The target was an acyl carrier protein from Streptomycetaceae, or possibly one domain of it, with the sequence: MERVYTHLVTLLGDKFEVAPELIRPDTTLGELDLDSLAVVELYVTLQEEWGVPLDDSAATAELTVDEVARSVAGLLAANGTPGDAAP

The starting design was a 69-residue minibinder with the sequence: NNSEARMERAKEFLKELRKDKDLYEIFMERARSLRRIAKKKGISKEKRDKILEKLMEEFAEKVKKKKAQ

In silico complex, binder last:
Amino acid sequence: MERVYTHLVTLLGDKFEVAPELIRPDTTLGELDLDSLAVVELYVTLQEEWGVPLDDSAATAELTVDEVARSVAGLLAANGTPGDAAP
Amino acid sequence: NNSEARMERAKEFLKELRKDKDLYEIFMERARSLRRIAKKKGISKEKRDKILEKLMEEFAEKVKKKKAQ
């Protein structure tokens, strides 16, 4: 969870010109001035960089940064099989 | 207003565009550059959306041409 959130904050600052000081877990994508195309671009980028099937049909400007990070982390947990954690 | 329709067009466009990684990377770079310029010049969000829509249309045409080959 923390790794995904940190990556998301870095991504927003680097590729989407968002001031990091504006980003809190409860900040919405709309509050960060992301347009509709940017929200979809964000979701596609997260899908590619984490290798997860993030559902971009749910992408809206009303989602918070925390909700987006939790969606990615939830998919990583589902795709991250116990095999990597096997003793 | 057409915000939901605009988002749906963007989703379809990006899904098709990312099938060509070269075009996808070029588009993403151009979109980021246009956003940076618009912010520096104080261009409204509405004007920014129009500029990005034009870019999307341009690249949608490039995707169509590649599929026709």
């Amino acid at each position: 969870m923390e790794r995904v959130y940190t990556h998301l904050v870095t991504l927003l600052g680097d590729k989407f010109e968002v001031a990091p000081e504006l980003i809190r877990p409860d900040t919405t994508l709309g509050e960060l001035d992301l347009d509709s195309l940017a929200v979809v671009e964000l979701y596609v980028t997260l899908q590619e960089e984490w290798g997860v099937p993030l559902d971009d049909s749910a992408a809206t400007a009303e989602l918070t940064v925390d909700e987006v990070a939790r969606s990615v982390a939830g998919l990583l947990a589902a795709n991250g099989t116990p095999g990597d954690a096997a003793p | 207003n057409n915000s939901e329709a605009r988002m749906e067009r963007a989703k379809e466009f990006l899904k098709e565009l990312r099938k060509d990684k070269d075009l996808y990377e070029i588009f993403m770079e151009r979109a980021r550059s246009l956003r940076r310029i618009a912010k520096k010049k104080g261009i409204s969000k509405e004007k920014r959306d129009k500029i990005l829509e034009k870019l999307m249309e341009e690249f949608a045409e490039k995707v169509k041409k590649k599929k026709a080959q």

The target site combined a hydrophobic helical surface (Leu37, Ala38, Val39, Val40 and Val44) with an acidic border that included Glu17, Asp33, Asp35, Glu41, Glu48 and Asp56. The binder faced it with three helices. All structures and effects on binding were computed, and none was measured. In each round, mutations were made in the best design so far, termed the template, and the variant was compared with it.

Round 1 introduced Arg35Trp in binder helix 2, where the arginine had formed salt bridges with target Asp35 and Glu41 and rested against Ala38. The predicted effect on binding was an impairment, and the template was kept. The variant could not be placed reliably on the target. A bulky, neutral indole was presumably a poor substitute for a cation between carboxylates.

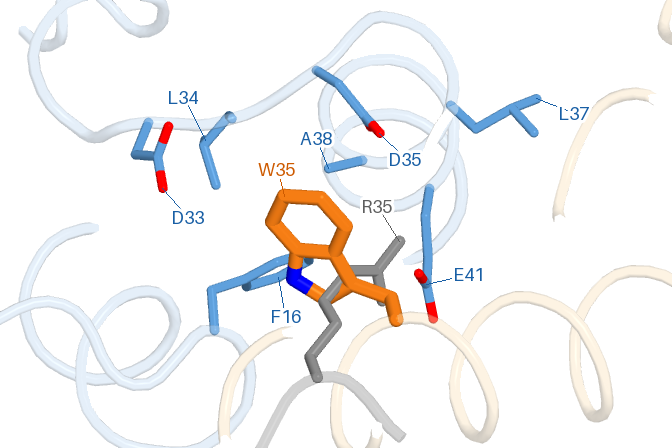
Arg35Trp near target Asp35, Ala38 and Glu41, with the old side chain in gray, the new one in orange and target residues in blue. In every panel, a dashed line is a polar contact in that particular model; the text follows the consensus of the predictions, so the two can differ.

Round 2 tested Arg36Val at the next position, whose arginine had lain against target Glu17 and paired with its charge. The modelled complex seemed about as tightly bound, so the template stood. Valine still touched Glu17, suggesting that the lost salt bridge had added little.

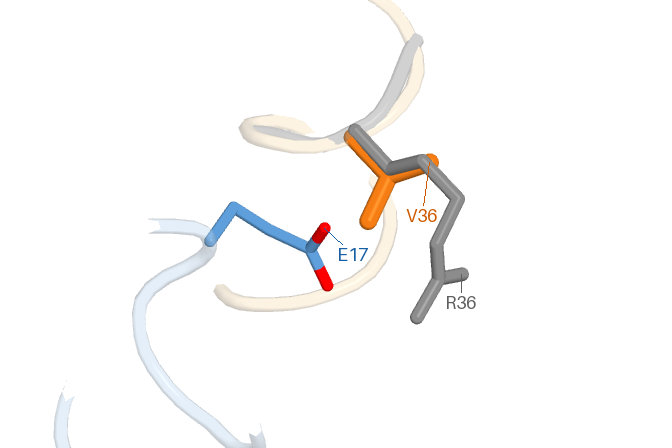
Arg36Val beside target Glu17.

Round 3 combined Met7Phe in helix 1 with Lys21Arg in helix 2. The methionine had contacted target Ser36 and Val39, whereas the lysine had no consistent partner. The prediction amounted to an improvement, and both mutations entered the template. Phe7 additionally reached target Val40, Ala59 and Thr60, and Arg21 formed a salt bridge with target Glu48, although binder Arg48 lost its pairing with target Asp33. Broader packing, the new charge pair or both could have accounted for the gain.

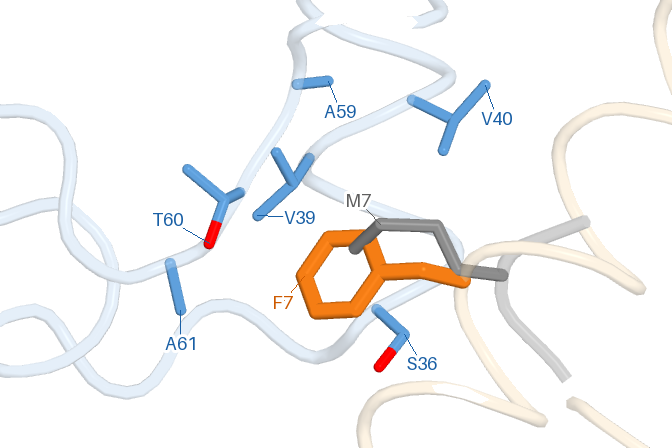
Met7Phe among target Ser36, Val39, Val40, Ala59 and Thr60.

Round 4 made Lys11Arg in helix 1. The lysine had touched target Val40 and Ser57 and hydrogen-bonded to the Ser57 backbone. Judged against the template, the variant's predicted hold was firmer, and it became the new template. Arg11 gave up the hydrogen bond but added contact with target Asp56, perhaps because its broad guanidinium group covered this acidic edge better.

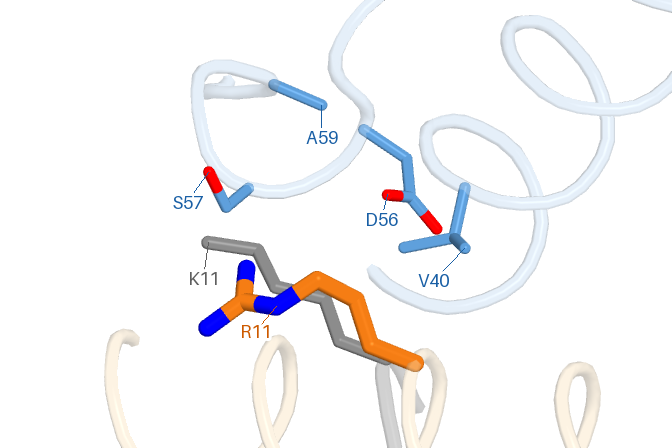
Lys11Arg with target Val40, Asp56 and Ser57.

Round 5 paired Ala10Arg with Arg11Lys. The alanine had sat against target Leu37 and Val40, and the arginine against Val40, Asp56 and Ser57. Binding was predicted to be impaired, and neither mutation was kept. Arg10 hydrogen-bonded to target Ser36 and Lys11 paired with target Asp56, but binder Phe7 shifted away from target Ser36, Val39 and Thr60. Reversing the previous round probably contributed, and crowding at position 10 may have added to the cost.

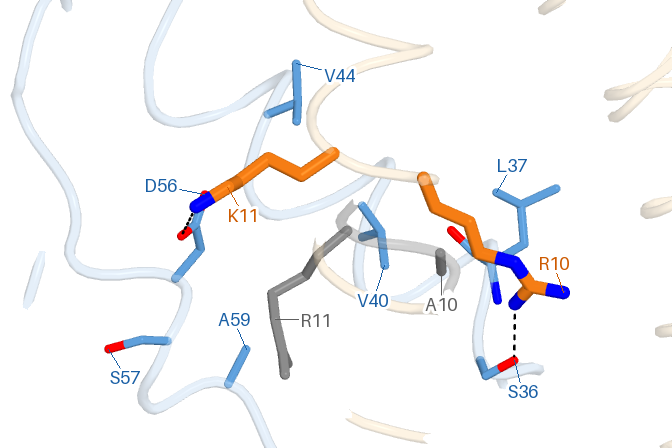
Ala10Arg and Arg11Lys with target Ser36, Leu37, Val40 and Asp56.

Round 6 examined Asn2Leu at the start of helix 1, where the asparagine had made no persistent target contact. The computed complex seemed about as tightly bound as before, and the template was unchanged. Leucine likewise found nothing on the target to pack against.

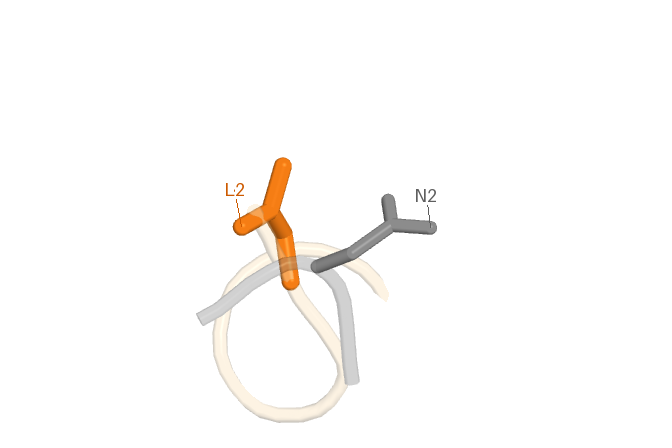
Asn2Leu, with no target residue near enough to be drawn.

Round 7 joined Arg35Leu to Asp49Met in helix 3. The arginine had bridged target Asp35 and Glu41, while the aspartate had lain near the like charge of Asp35. On balance the prediction was a setback, and the pair was discarded. Met49 packed against target Asp35, which Leu35 only grazed, and binder Arg21 lost its salt bridge to target Glu48. Any relief of repulsion was apparently outweighed by the lost charge pairs.

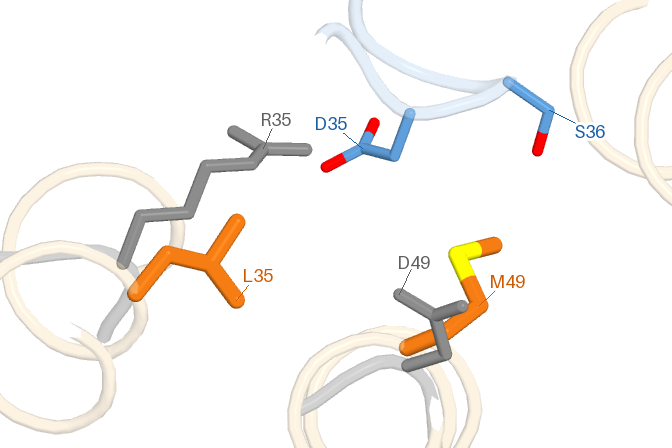
Arg35Leu and Asp49Met near target Asp35 and Ser36, with the old binder superimposed on the new pose.

Round 8 introduced Arg18Met and Lys39Tyr. In helix 1, Arg18 had touched target Val44, hydrogen-bonded to Gln47 and paired with Glu48; in helix 2, Lys39 had bonded to the backbone of target Glu17. The variant's predicted hold was looser than that of the template, which was retained. Met18 kept only the Val44 contact and Tyr39 scarcely reached Glu17, so lost polar interactions at either position could have been responsible.

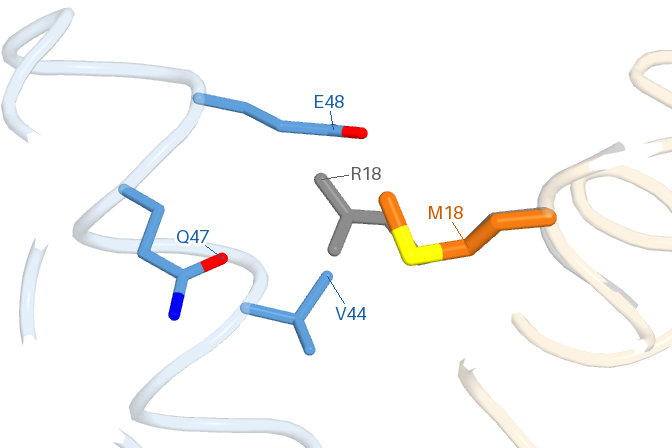
Arg18Met with target Val44, Gln47 and Glu48.

Round 9 tested Lys45Met in helix 3, replacing a lysine that had formed a salt bridge with target Asp33. The calculation pointed to impaired binding, and the lysine stayed. Met45 lay along target Asp33, Leu34 and Asp35, but across the interface binder Arg18 lost its bond to target Gln47, and binder Arg21 its pairing with target Glu48. The added packing seemed to come at the price of a shifted pose.

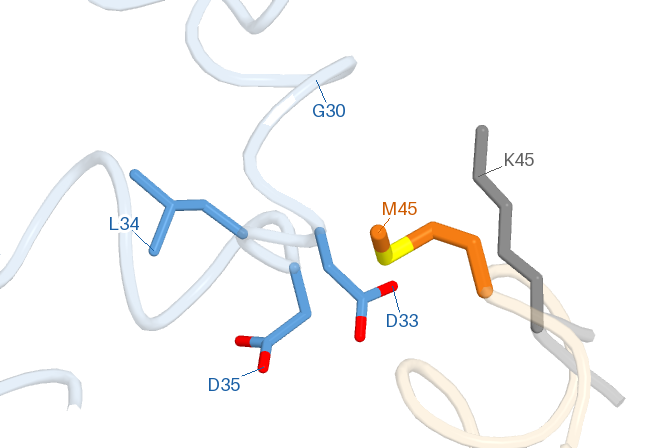
Lys45Met near target Asp33, Leu34 and Asp35, with the old binder superimposed on the new pose.

Round 10 combined Arg11His with Arg35Leu. The former arginine had contacted target Val40, Asp56 and Ser57, and the latter target Asp35, Ala38 and Glu41. The modelled complex seemed far more loosely bound, and the variant was dropped. No dependable binding mode emerged. Removing positive charge at separate parts of an acidic site was a plausible cause, though the share of each mutation was unresolved.

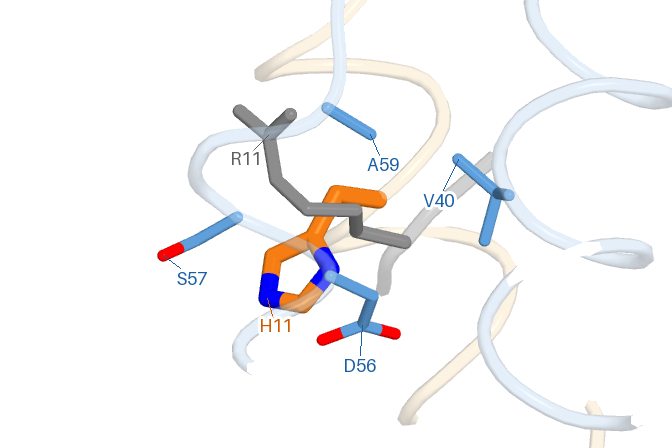
Arg11His with target Val40, Asp56 and Ser57.

Round 11 made Arg18Trp and Arg35Asn, exchanging the arginines that had paired with target Glu48 and with target Asp35 and Glu41, respectively. The predicted result was a large setback, and the template stood. The variant's position on the target was too uncertain for contacts to be assigned. Neither new side chain could form a salt bridge, which probably mattered.

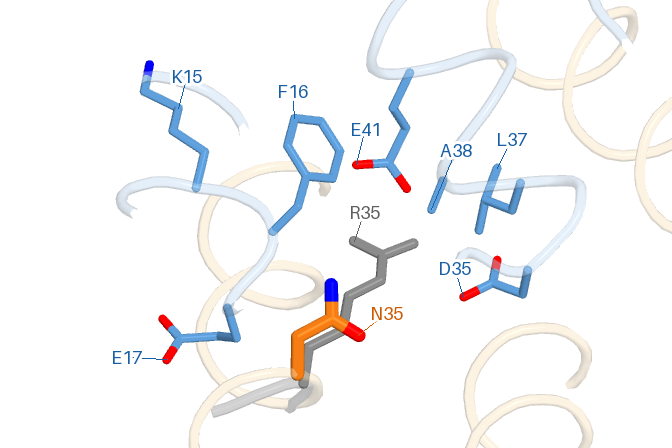
Arg35Asn near target Asp35, Ala38 and Glu41, with the variant superimposed on the earlier design's pose.

Round 12 paired Arg48Ile with Asp49Met in helix 3. The arginine had bonded to the backbone of target Asp33 and paired with target Asp35, close to which the aspartate also lay. The predicted hold was neither clearly firmer nor looser, and the pair was not adopted. Ile48 had no regular partner, while Met49 rested on target Asp35. The effects may have cancelled, or both may have been small; either reading suggested that Arg35Leu had been the main liability in round 7.

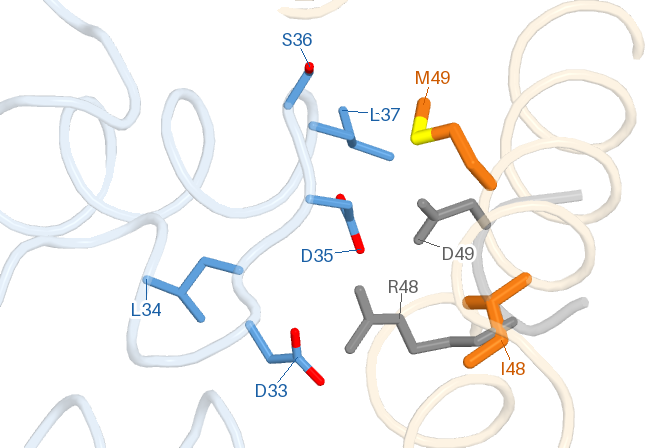
Arg48Ile and Asp49Met with target Asp33, Asp35 and Ser36.

Round 13 introduced Met28Leu in helix 2 and Val63Leu in helix 3. The methionine had touched target Glu41, and the valine had made no lasting target contact. Binding was predicted to improve, and both mutations were carried forward. Leu28 still touched Glu41 and Leu63 stayed off the interface, so the contacts did not explain the gain.

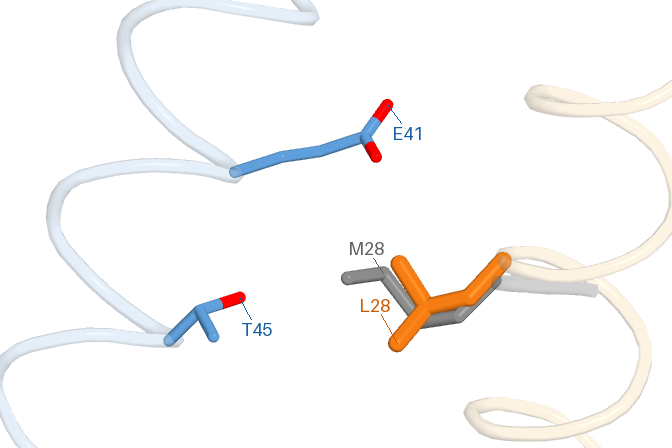
Met28Leu beside target Glu41 and Thr45.

Round 14 tested Ala10Tyr with Leu14Arg in helix 1. Both original residues had packed against target Leu37 and Val40, and the leucine also against Glu41. The computed complex seemed much more loosely bound, and the template was kept. No well-defined pose was obtained. A large ring in place of a methyl group, a charge on the hydrophobic surface or both may have prevented a close fit.

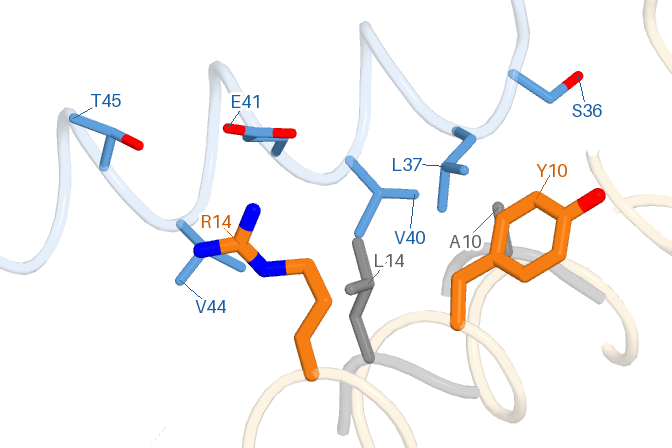
Ala10Tyr and Leu14Arg with target Leu37, Val40 and Glu41.

Round 15 combined Arg32Glu with Arg35Met in helix 2. Arg32 had lain against the similarly charged target Lys15, and Arg35 had bridged target Asp35 and Glu41. Overall the prediction was a severe setback, and neither mutation was retained. The binder could not be positioned with confidence. Although glutamate might have complemented Lys15, the pair made the binder considerably less positive, which probably suited the acidic surroundings poorly.

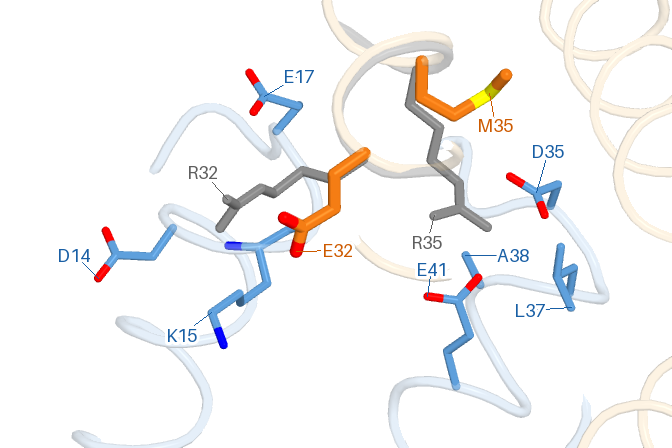
Arg32Glu and Arg35Met near target Lys15, Asp35 and Glu41, with the variant superimposed on the earlier design's pose.

Round 16 made Asp49Glu, lengthening the acidic side chain that had lain close to target Asp35. Relative to the template, the predicted hold was firmer, and the mutation was adopted. Glu49 remained near that like charge, but packed against target Asp35 and Ser36 and hydrogen-bonded to the side chain and backbone of Ser36. Meanwhile, binder Lys45 traded its salt bridge with target Asp33 for a bond to the backbone of target Leu34. The extra methylene probably brought the carboxylate within reach of Ser36, allowing bonds that methionine had not made.

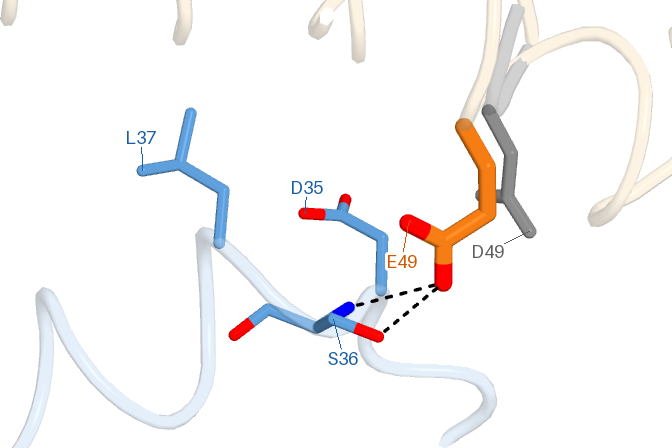
Asp49Glu with target Asp35, Ser36 and Leu37.

Round 17 introduced Asn1Ser at the amino terminus and Glu8Lys in helix 1, where neither original residue had consistently touched the target. The predicted effect was an improvement, and both were kept. The new residues made no stable target contacts either, leaving the cause open, although a more positive binder might have been better drawn to the acidic target.

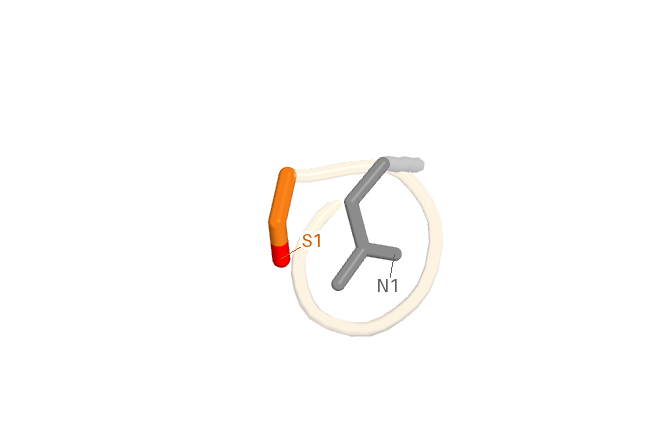
Asn1Ser, with no target residue within drawing distance.

This variant was the best design overall and was predicted to bind far better than the starting design. It carried Asn1Ser, Met7Phe, Glu8Lys, Lys11Arg, Lys21Arg, Met28Leu, Asp49Glu and Val63Leu, giving the sequence: SNSEARFKRAREFLKELRKDRDLYEIFLERARSLRRIAKKKGISKEKREKILEKLMEEFAEKLKKKKAQ

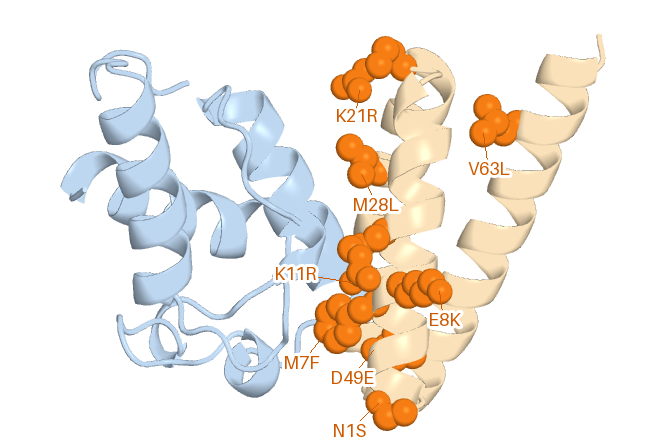
The whole final complex, with the target in pale blue, the binder in pale orange and side chains that differ from the start as orange spheres.

Taken together, the predictions favored a closely fitted hydrophobic centre bordered by long cationic side chains. Binder Phe7, Ala10 and Leu14 supplied an aromatic, a small and an aliphatic side chain over the surface around target Leu37 and Val40, and binder Phe27, Leu52 and Met56 also closed on Leu37. At the border, binder Arg35 bridged target Asp35 and Glu41, and every variant lacking it fared worse. Binder Arg18 and Arg21 paired with target Glu48, while single mutations supported arginine over lysine at binder position 11, lysine over methionine at 45, and glutamate over aspartate at 49, where it could reach target Ser36. Binder positions 2 and 36 tolerated the substitutions tried. The predictions argued against adding bulk and charge at positions 10 and 14, though these were changed only in paired mutations, and against neutralizing Arg35, Lys45, or Arg18 together with Lys39.